A nanobody against a helical surface of an Oceanithermus transcriptional regulator

A helical surface that mixes charged and nonpolar side chains poses a double problem. A binder must cover the nonpolar patches while replacing the water it strips from the charged groups beside them. Here that surface belongs to a two-component transcriptional regulator of the winged helix family from Oceanithermus, and the binder is a 118-residue nanobody.

Target sequence: MPKILLIEDDPQVAQLLRLALEQKGHSIYWATSGVESMRYLPKADLLALDLGLPDVDGVELLRRARALRPRLPVLVLTAKDDEHTKVYCLEIGADDYMTKPFSVLEFTARVQALLRRSYGSPRIRVGPLELDSEGYRATLEGRELKLSKTEFALLRTLASAPGRVWSRSELLEAVWGLTFDGTDRVVDVYINMLRKKLGDDPRNPHFIETMVGVGYRLLELKRENPTVF

Starting binder: QVQLVQSGGGLVQAGGSLRLSCAASVRISSFVAMGWYRQAPGKQRELVADIAGSGITYYADSGKGRFTISRDNAKNTVYLQMNRLKPEDTAVYYCHAAIRTEYGGEAWGQGTQVTVSS

Predicted complex (target, then binder):
Amino acid sequence: MPKILLIEDDPQVAQLLRLALEQKGHSIYWATSGVESMRYLPKADLLALDLGLPDVDGVELLRRARALRPRLPVLVLTAKDDEHTKVYCLEIGADDYMTKPFSVLEFTARVQALLRRSYGSPRIRVGPLELDSEGYRATLEGRELKLSKTEFALLRTLASAPGRVWSRSELLEAVWGLTFDGTDRVVDVYINMLRKKLGDDPRNPHFIETMVGVGYRLLELKRENPTVF
Amino acid sequence: QVQLVQSGGGLVQAGGSLRLSCAASVRISSFVAMGWYRQAPGKQRELVADIAGSGITYYADSGKGRFTISRDNAKNTVYLQMNRLKPEDTAVYYCHAAIRTEYGGEAWGQGTQVTVSS
Repeated sequence: MPKILLIEDDPQVAQLLRLALEQKGHSIYWATSGVESMRYLPKADLLALDLGLPDVDGVELLRRARALRPRLPVLVLTAKDDEHTKVYCLEIGADDYMTKPFSVLEFTARVQALLRRSYGSPRIRVGPLELDSEGYRATLEGRELKLSKTEFALLRTLASAPGRVWSRSELLEAVWGLTFDGTDRVVDVYINMLRKKLGDDPRNPHFIETMVGVGYRLLELKRENPTVF
Repeated sequence: QVQLVQSGGGLVQAGGSLRLSCAASVRISSFVAMGWYRQAPGKQRELVADIAGSGITYYADSGKGRFTISRDNAKNTVYLQMNRLKPEDTAVYYCHAAIRTEYGGEAWGQGTQVTVSS
């Protein structure tokens, strides 16, 4: 069961968010300060961080959290809505950013989307392809693939249901979330990046097939090779 | 490991300027971010300014408008230009780098004293 570290000093806001997440079956560590949060950070599966902390600059805590937990999903919450701060936070490691005021439903949806993207099924094997969600590791015939977090999430999504055709909008939602406000063209870019790393040719695909006008699928290629390790 | 070597600092009168430098032992273009913290006597260490790998900058309110962070990738060096210094800026200033975790995650400089006399 994922443990969510909520760092929010306003007890009314924190209680509302905590109750909403608990109704969805999540366990919550609640900290009201940066100092208090450090005891929970090693155990958390997601960080929800309010930048407006009483004892430390929330940006400083974000930097520290990312240095200690490079793969921890981080959702930033704040009354600060300036574009520069948003871009900076995302650059240094925030996975998503919400400006107050926000709805409890939107908050809960973004938390769940980040958890799905980061912690889907732990291990998947599709023929020569093997994925490990804990280590963010993918191997092809035993050779490690050097994937970004987003590339890994996309490949894992395809691999969760081999042969299933995923529309661009389905992949966008699964990998970038319900509230991503870019175009679905980003899916095509990352598919091409994955093909290069898999050694795949879109004209003669062995792994990722384009279904014209529909989307993409991971082919069900199997352990056909007799003794290949 | 990554080493950060600081230079600059010292004593200056209020209204004066100082430039701090921080040189890294490796290429800084691959760092997540580099920046400056400070710690005054009896206070917690606080972030002053930061520059991310893309070049985007962040300034804490205490120095906004007075301090400028910049970098020179060819020299693997980050600079903090501090103008219109106040006695409240008196502190030990530390360079910090956020690095990919496979190489240690972070590095700190040795610290340099900045003293602003009134």

Numbering runs sequentially along each chain rather than by an antibody scheme. Every structure and outcome below is a computed view of the interface, and none comes from an experiment.

At the start, the binder's Asp50 and His96 engage target Arg63, its framework residues Tyr37 and Leu47 rest against target Glu60, and its Val32 meets target Ile92. The CDR2 loop gathers around target Tyr88 and makes hydrogen bonds to the target's Asp57, His84 and Glu91. Each trial swaps residues in the best binder so far, called the parent.

1. The combined effect of valine 32 to tryptophan, aspartate 50 to glutamate and threonine 101 to serine on predicted binding is severely detrimental. In the parent, Val32 lies against target Ile92, Asp50 forms a salt bridge with target Arg63 and a hydrogen bond with target Tyr88, and Thr101 grazes target Pro70. The variant cannot be placed reliably. A bulky indole or a longer acid could spoil the fit, but no swap is isolated.

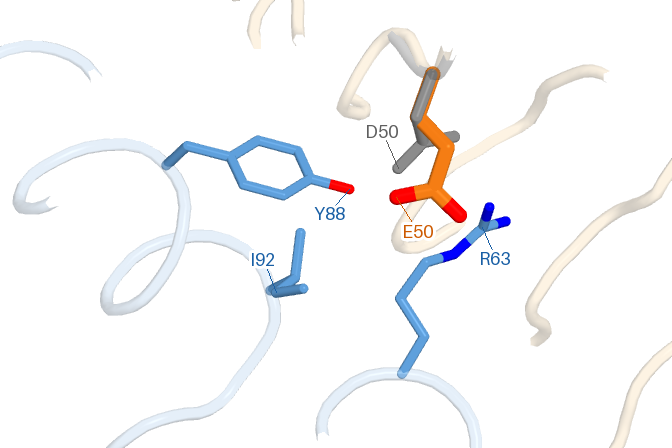
Aspartate 50 to glutamate, overlaid on the parent's pose, with the old side chain gray, the new one orange and target Arg63, Tyr88 and Ile92 blue. Only one of the repeated predictions is pictured each time, with dashes for its possible hydrogen bonds; the text counts only contacts that most of the models share.

2. If alanine 98 is swapped to valine, the binder is predicted to hold the target more strongly. In CDR3, Ala98 only brushes target Arg63, whereas valine packs against the target's Arg63, Arg66 and Ala67, probably filling a gap beside the arginines' nonpolar stems. Binder Tyr37 also gains a hydrogen bond to target Arg63, and binder Leu47 a backbone hydrogen bond to target Glu60. This variant becomes the parent.

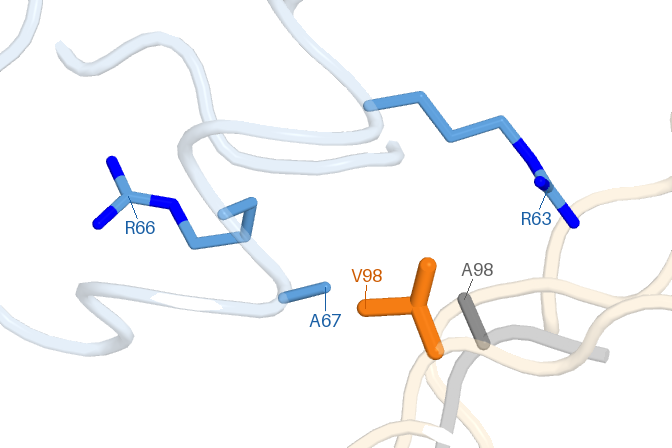
Alanine 98 to valine, with target Arg63, Arg66 and Ala67.

3. The valine 32 to isoleucine variant's predicted affinity is roughly maintained. Either CDR1 side chain sits against target Ile92, so the extra carbon seems to be accommodated without adding anything useful. Val32 stays.

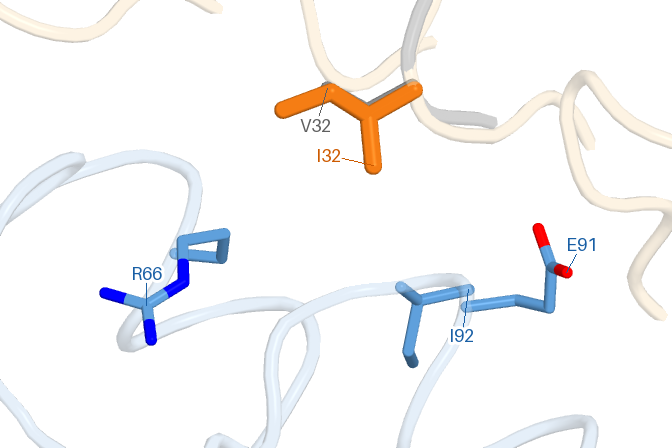
Valine 32 to isoleucine, with target Arg66, Glu91 and Ile92.

4. Versus the parent, tyrosine 103 to glutamate is predicted to bind better. The CDR3 tyrosine skims target Pro70, and glutamate only skims target Leu68 and Pro70, so direct contacts do not explain the gain. An acid may suit the arginine-rich surroundings, although it forms no salt bridge. Glu103 is carried forward.

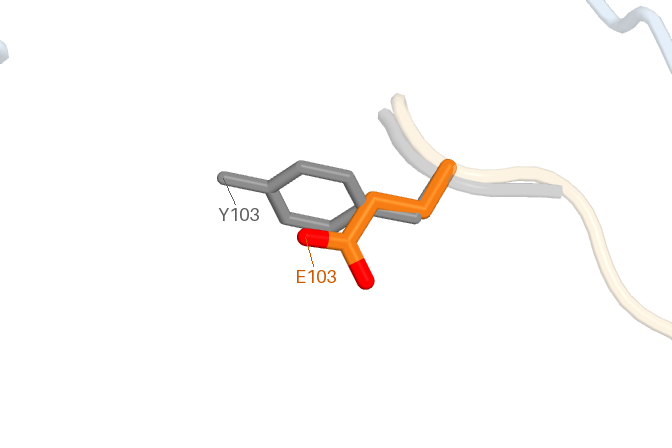
Tyrosine 103 to glutamate, with the old binder overlaid on the new pose and no target residue near enough to draw.

5. The tyrosine 58 to lysine variant shows greatly reduced binding in the prediction. In CDR2, Tyr58 hydrogen-bonds to target Asp57 and packs against the target's Asp57, Val59 and Tyr88. With lysine, no dependable binding arrangement emerges. Lysine could in principle pair with the aspartate, but a flexible, charged chain is probably a poor substitute for the ring's broad face. Tyr58 stays.

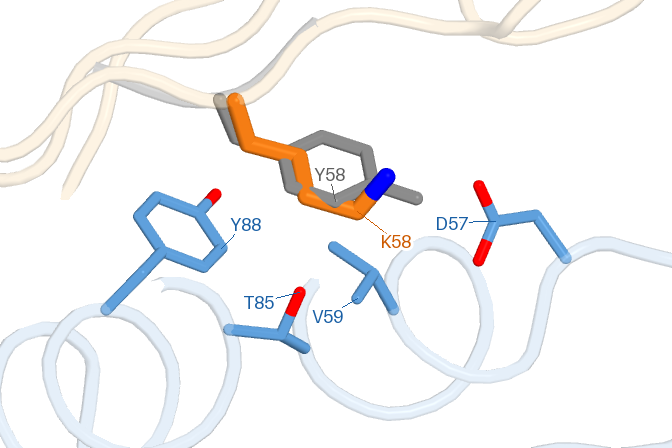
Tyrosine 58 to lysine, overlaid on the parent's pose, with target Asp57, Val59, Thr85 and Tyr88.

6. Alanine 33 to glycine and methionine 34 to isoleucine, placed together in the parent, shift predicted binding favorably. Both CDR1 positions have only marginal contact with target Arg63 before and after, and binder Glu106 loses a salt bridge with target Arg64. The contacts leave the gain unexplained, though the loop may settle differently. Both swaps are kept, with neither credited alone.

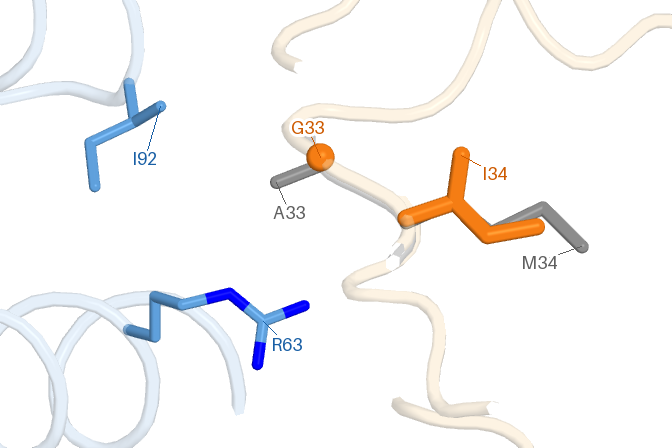
Alanine 33 to glycine and methionine 34 to isoleucine, with target Arg63 and Ile92.

7. The joint effect of phenylalanine 31 to leucine, glycine 33 to serine and glutamate 102 to proline on computed binding is favorable. Position 31 has no lasting target contact in either form. Ser33 makes a hydrogen bond to target Arg63, which glycine hardly reaches, while Pro102 gives up a salt bridge to target Arg71 and merely brushes that residue and target Pro70. The new hydrogen bond is a plausible contributor, but the swaps are not separated. All three enter the parent.

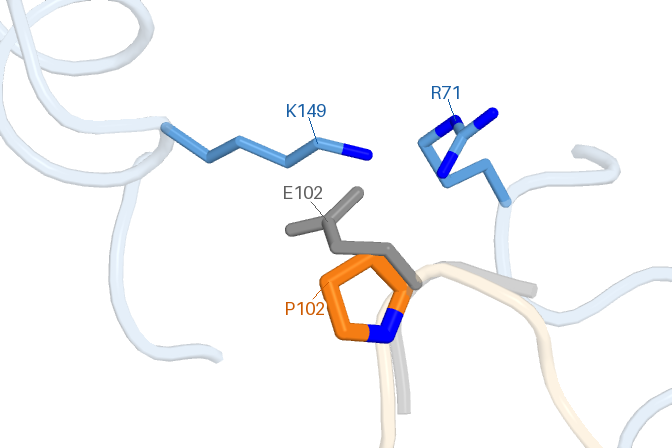
Glutamate 102 to proline, with the old binder overlaid on the new pose beside target Arg71 and Lys149.

8. If glutamate 103 is swapped to aspartate, the binder is expected to bind about as strongly. Both acids barely reach target Pro70, so shortening the side chain has little contact to disturb. The parent keeps Glu103.

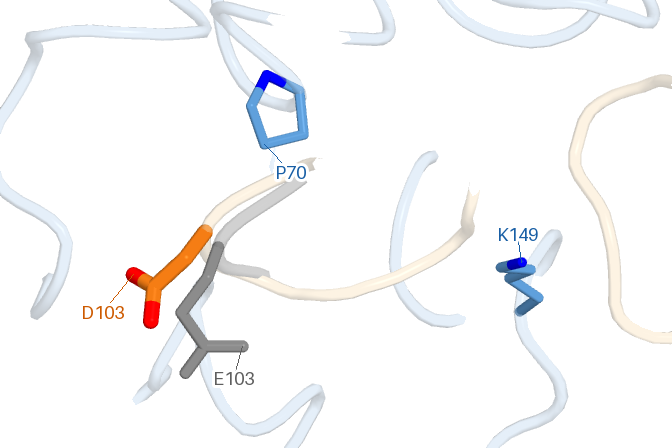
Glutamate 103 to aspartate, with target Pro70 and Lys149.

9. With proline 102 to glutamate and glutamate 103 to aspartate, modelled affinity is essentially maintained. Both positions stay at the fringe of the site, and the restored Glu102 does not recover its salt bridge with target Arg71. Binder Ile56 loses its packing against target Glu91. Since Asp103 alone is neutral, the result suggests that proline is not the main source of the gain in trial 7. Neither swap is kept.

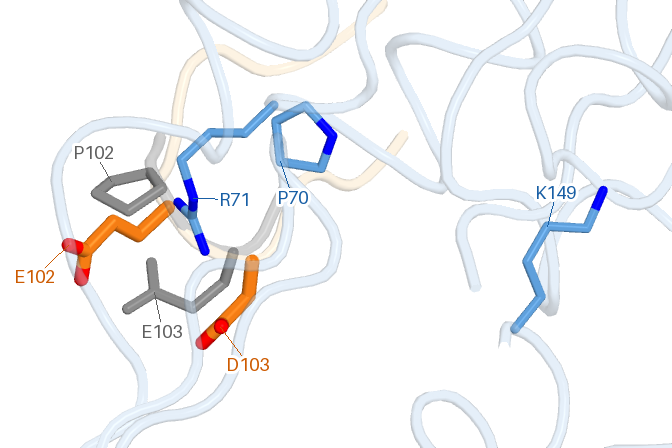
Proline 102 to glutamate and glutamate 103 to aspartate, with target Pro70, Arg71 and Lys149.

10. Versus the parent, glycine 104 to tyrosine is predicted to bind far worse. This CDR3 glycine lies lightly over the target's Arg66, Ala67 and Pro70. Tyrosine instead leans on target Leu68, and binder Leu47 loses its packing against target Val59. The ring may find room only by displacing the loop and tilting the binder. Gly104 stays.

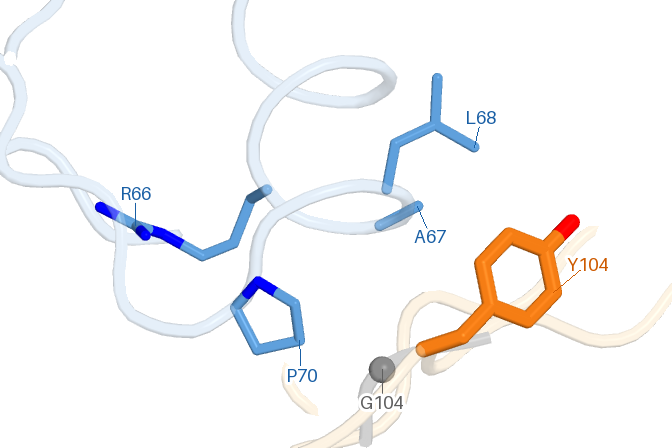
Glycine 104 to tyrosine, with target Arg66, Ala67, Leu68 and Pro70.

11. The glycine 105 to valine variant shows sharply reduced predicted binding. Gly105 makes a backbone-to-backbone hydrogen bond with target Ala67, which valine trades for a faint touch. The binder also loses the packing of Val98 on target Arg66 and of Leu47 on target Val59. A branched side chain probably keeps the main chains from approaching closely. Gly105 stays.

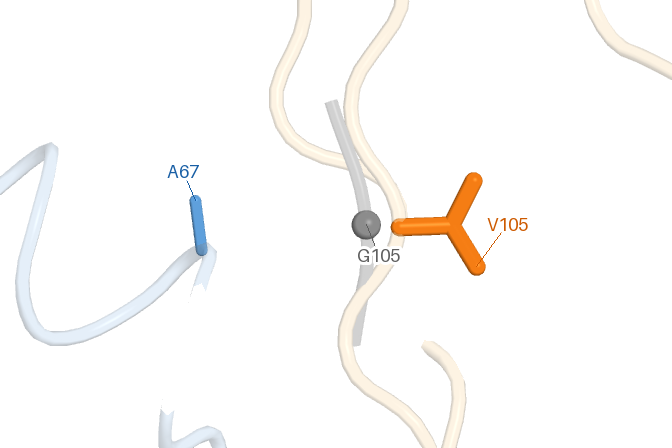
Glycine 105 to valine, with target Ala67.

12. Glycine 104 to tryptophan, placed in the parent, shifts computed binding very unfavorably. The indole finds no stable partner, binder Gly105 loses its backbone bond to target Ala67, and binder Leu47 again loses its packing on target Val59. As with tyrosine, the loop appears to need glycine's small size or backbone freedom. The parent is unchanged.

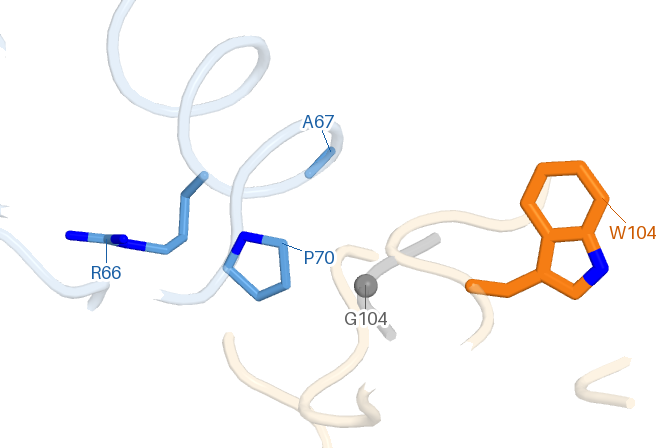
Glycine 104 to tryptophan, with target Arg66, Ala67 and Pro70.

13. The effect of valine 98 to proline with glycine 104 to asparagine on predicted binding is strongly detrimental. Pro98 only grazes target Arg63 and Ala67, Asn104 holds no steady contact, and binder Gly105 loses its backbone bond. Binder Arg100 also comes close to the like-charged target Arg66. Target Glu91 gains contacts with binder Ala52 and Ser54 but loses the packing of binder Ile56. Either swap could distort CDR3, and neither is kept.

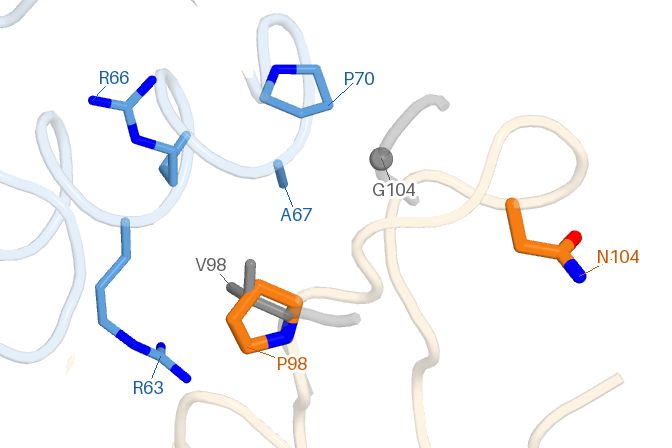
Valine 98 to proline and glycine 104 to asparagine, with target Arg63, Arg66, Ala67 and Pro70.

14. If glutamate 103 is swapped to glutamine, the binder is predicted to bind about as strongly. The amide remains peripheral, just touching target Ala67 and Pro70. Negative charge therefore seems dispensable here, and the gain in trial 4 may owe more to removing tyrosine than to adding an acid. Glu103 stays.

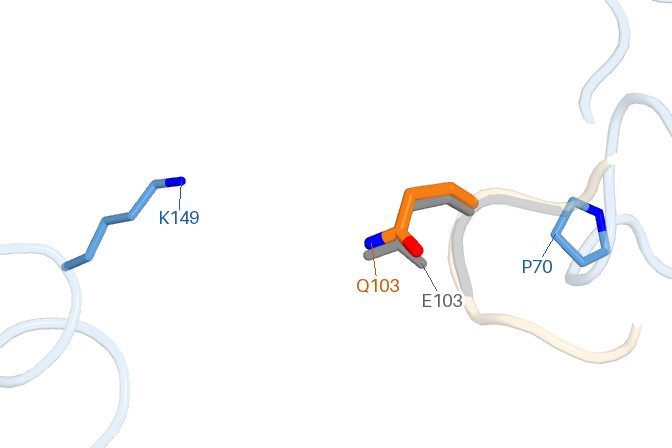
Glutamate 103 to glutamine, with target Pro70 and Lys149.

15. With serine 54 to histidine, tyrosine 58 to leucine and valine 98 to threonine, predicted affinity decreases steeply. In the parent, Ser54 hydrogen-bonds to target Glu91, Tyr58 bonds to target Asp57 while packing against the target's Val59, Thr85 and Tyr88, and Val98 covers target Arg63, Arg66 and Ala67. The variant has no trustworthy placement. Every swap alters an established contact, so the loss cannot be apportioned. The parent stands.

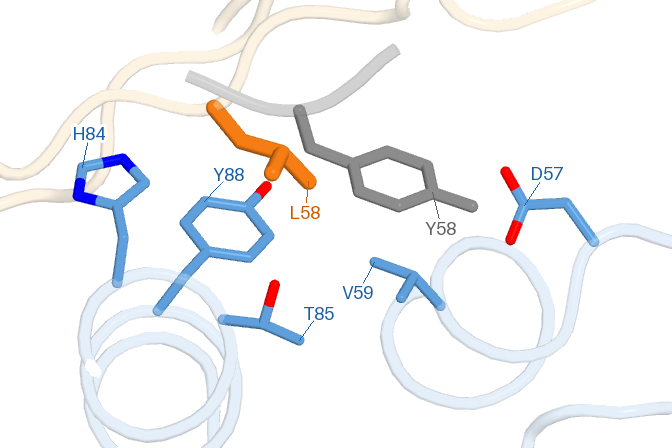
Tyrosine 58 to leucine, with target Asp57, Val59, His84, Thr85 and Tyr88.

16. Versus the parent, the combination of histidine 96 to tryptophan, threonine 101 to tyrosine and glycine 104 to phenylalanine is predicted to bind far worse. The parent's His96 hydrogen-bonds to target Arg63, while Thr101 and Gly104 touch the target only lightly. The variant's position is too uncertain to assign contacts. The loss fits the other replacements of Gly104, though crowding around target Arg63 could also contribute. None of the swaps is kept.

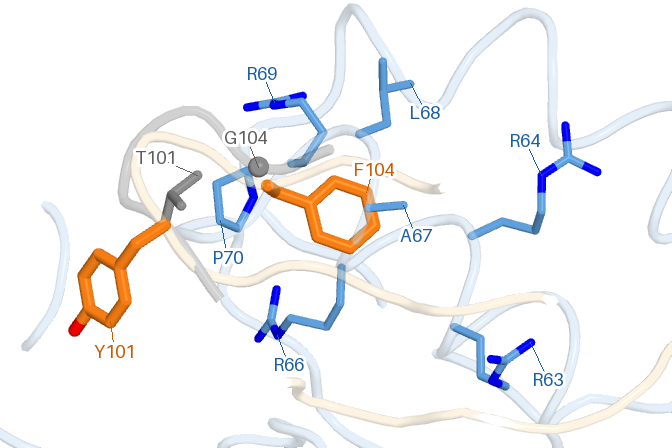
Glycine 104 to phenylalanine and threonine 101 to tyrosine, overlaid on the parent's pose, with target residues including Arg63, Arg66, Ala67 and Pro70.

The best design is the one from trial 7. It differs from the start by Leu31, Ser33, Ile34, Val98, Pro102 and Glu103, and is predicted to bind far better, through a confidently modelled interface.

Final binder: QVQLVQSGGGLVQAGGSLRLSCAASVRISSLVSIGWYRQAPGKQRELVADIAGSGITYYADSGKGRFTISRDNAKNTVYLQMNRLKPEDTAVYYCHAVIRTPEGGEAWGQGTQVTVSS

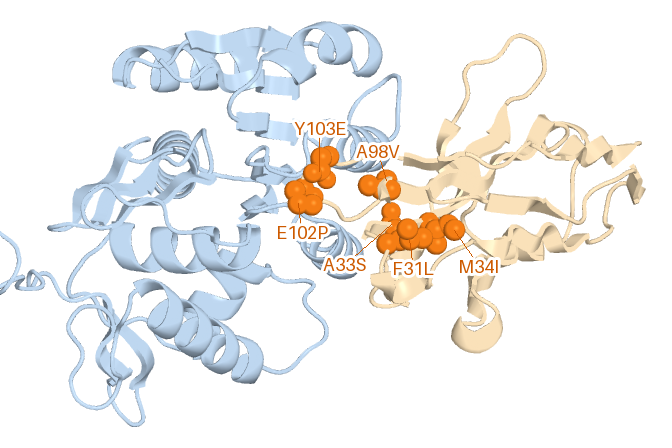
The final complex, with the target pale blue, the binder pale orange and side chains that differ from the start as orange spheres.

The predictions favor a binder that surrounds target Arg63 with polar partners: an acid at Asp50 and hydrogen-bonding groups at Ser33, Tyr37 and His96. Beside them, a compact nonpolar side chain, Val98, suits the surface formed by target Arg63, Arg66 and Ala67. Binder Tyr58 supplies both a ring for target Val59 and Tyr88 and a hydrogen bond for target Asp57. The binder's Val32, Leu47 and Ile56 add nonpolar packing, while its Ser54 and Thr57 bond to target Glu91 and His84, respectively.

In CDR3, the predictions favor glycine at 104 and 105, where the binder's backbone meets target Ala67. Binder position 102 accepts proline or glutamate, and 103 accepts glutamate, aspartate or glutamine. The changes to avoid are bulk at either glycine and loss of the ring at 58. Larger residues at 32, 50 and 96 warrant caution, although isoleucine is tolerated at 32 and the others fare poorly only in combinations that leave their separate effects unknown.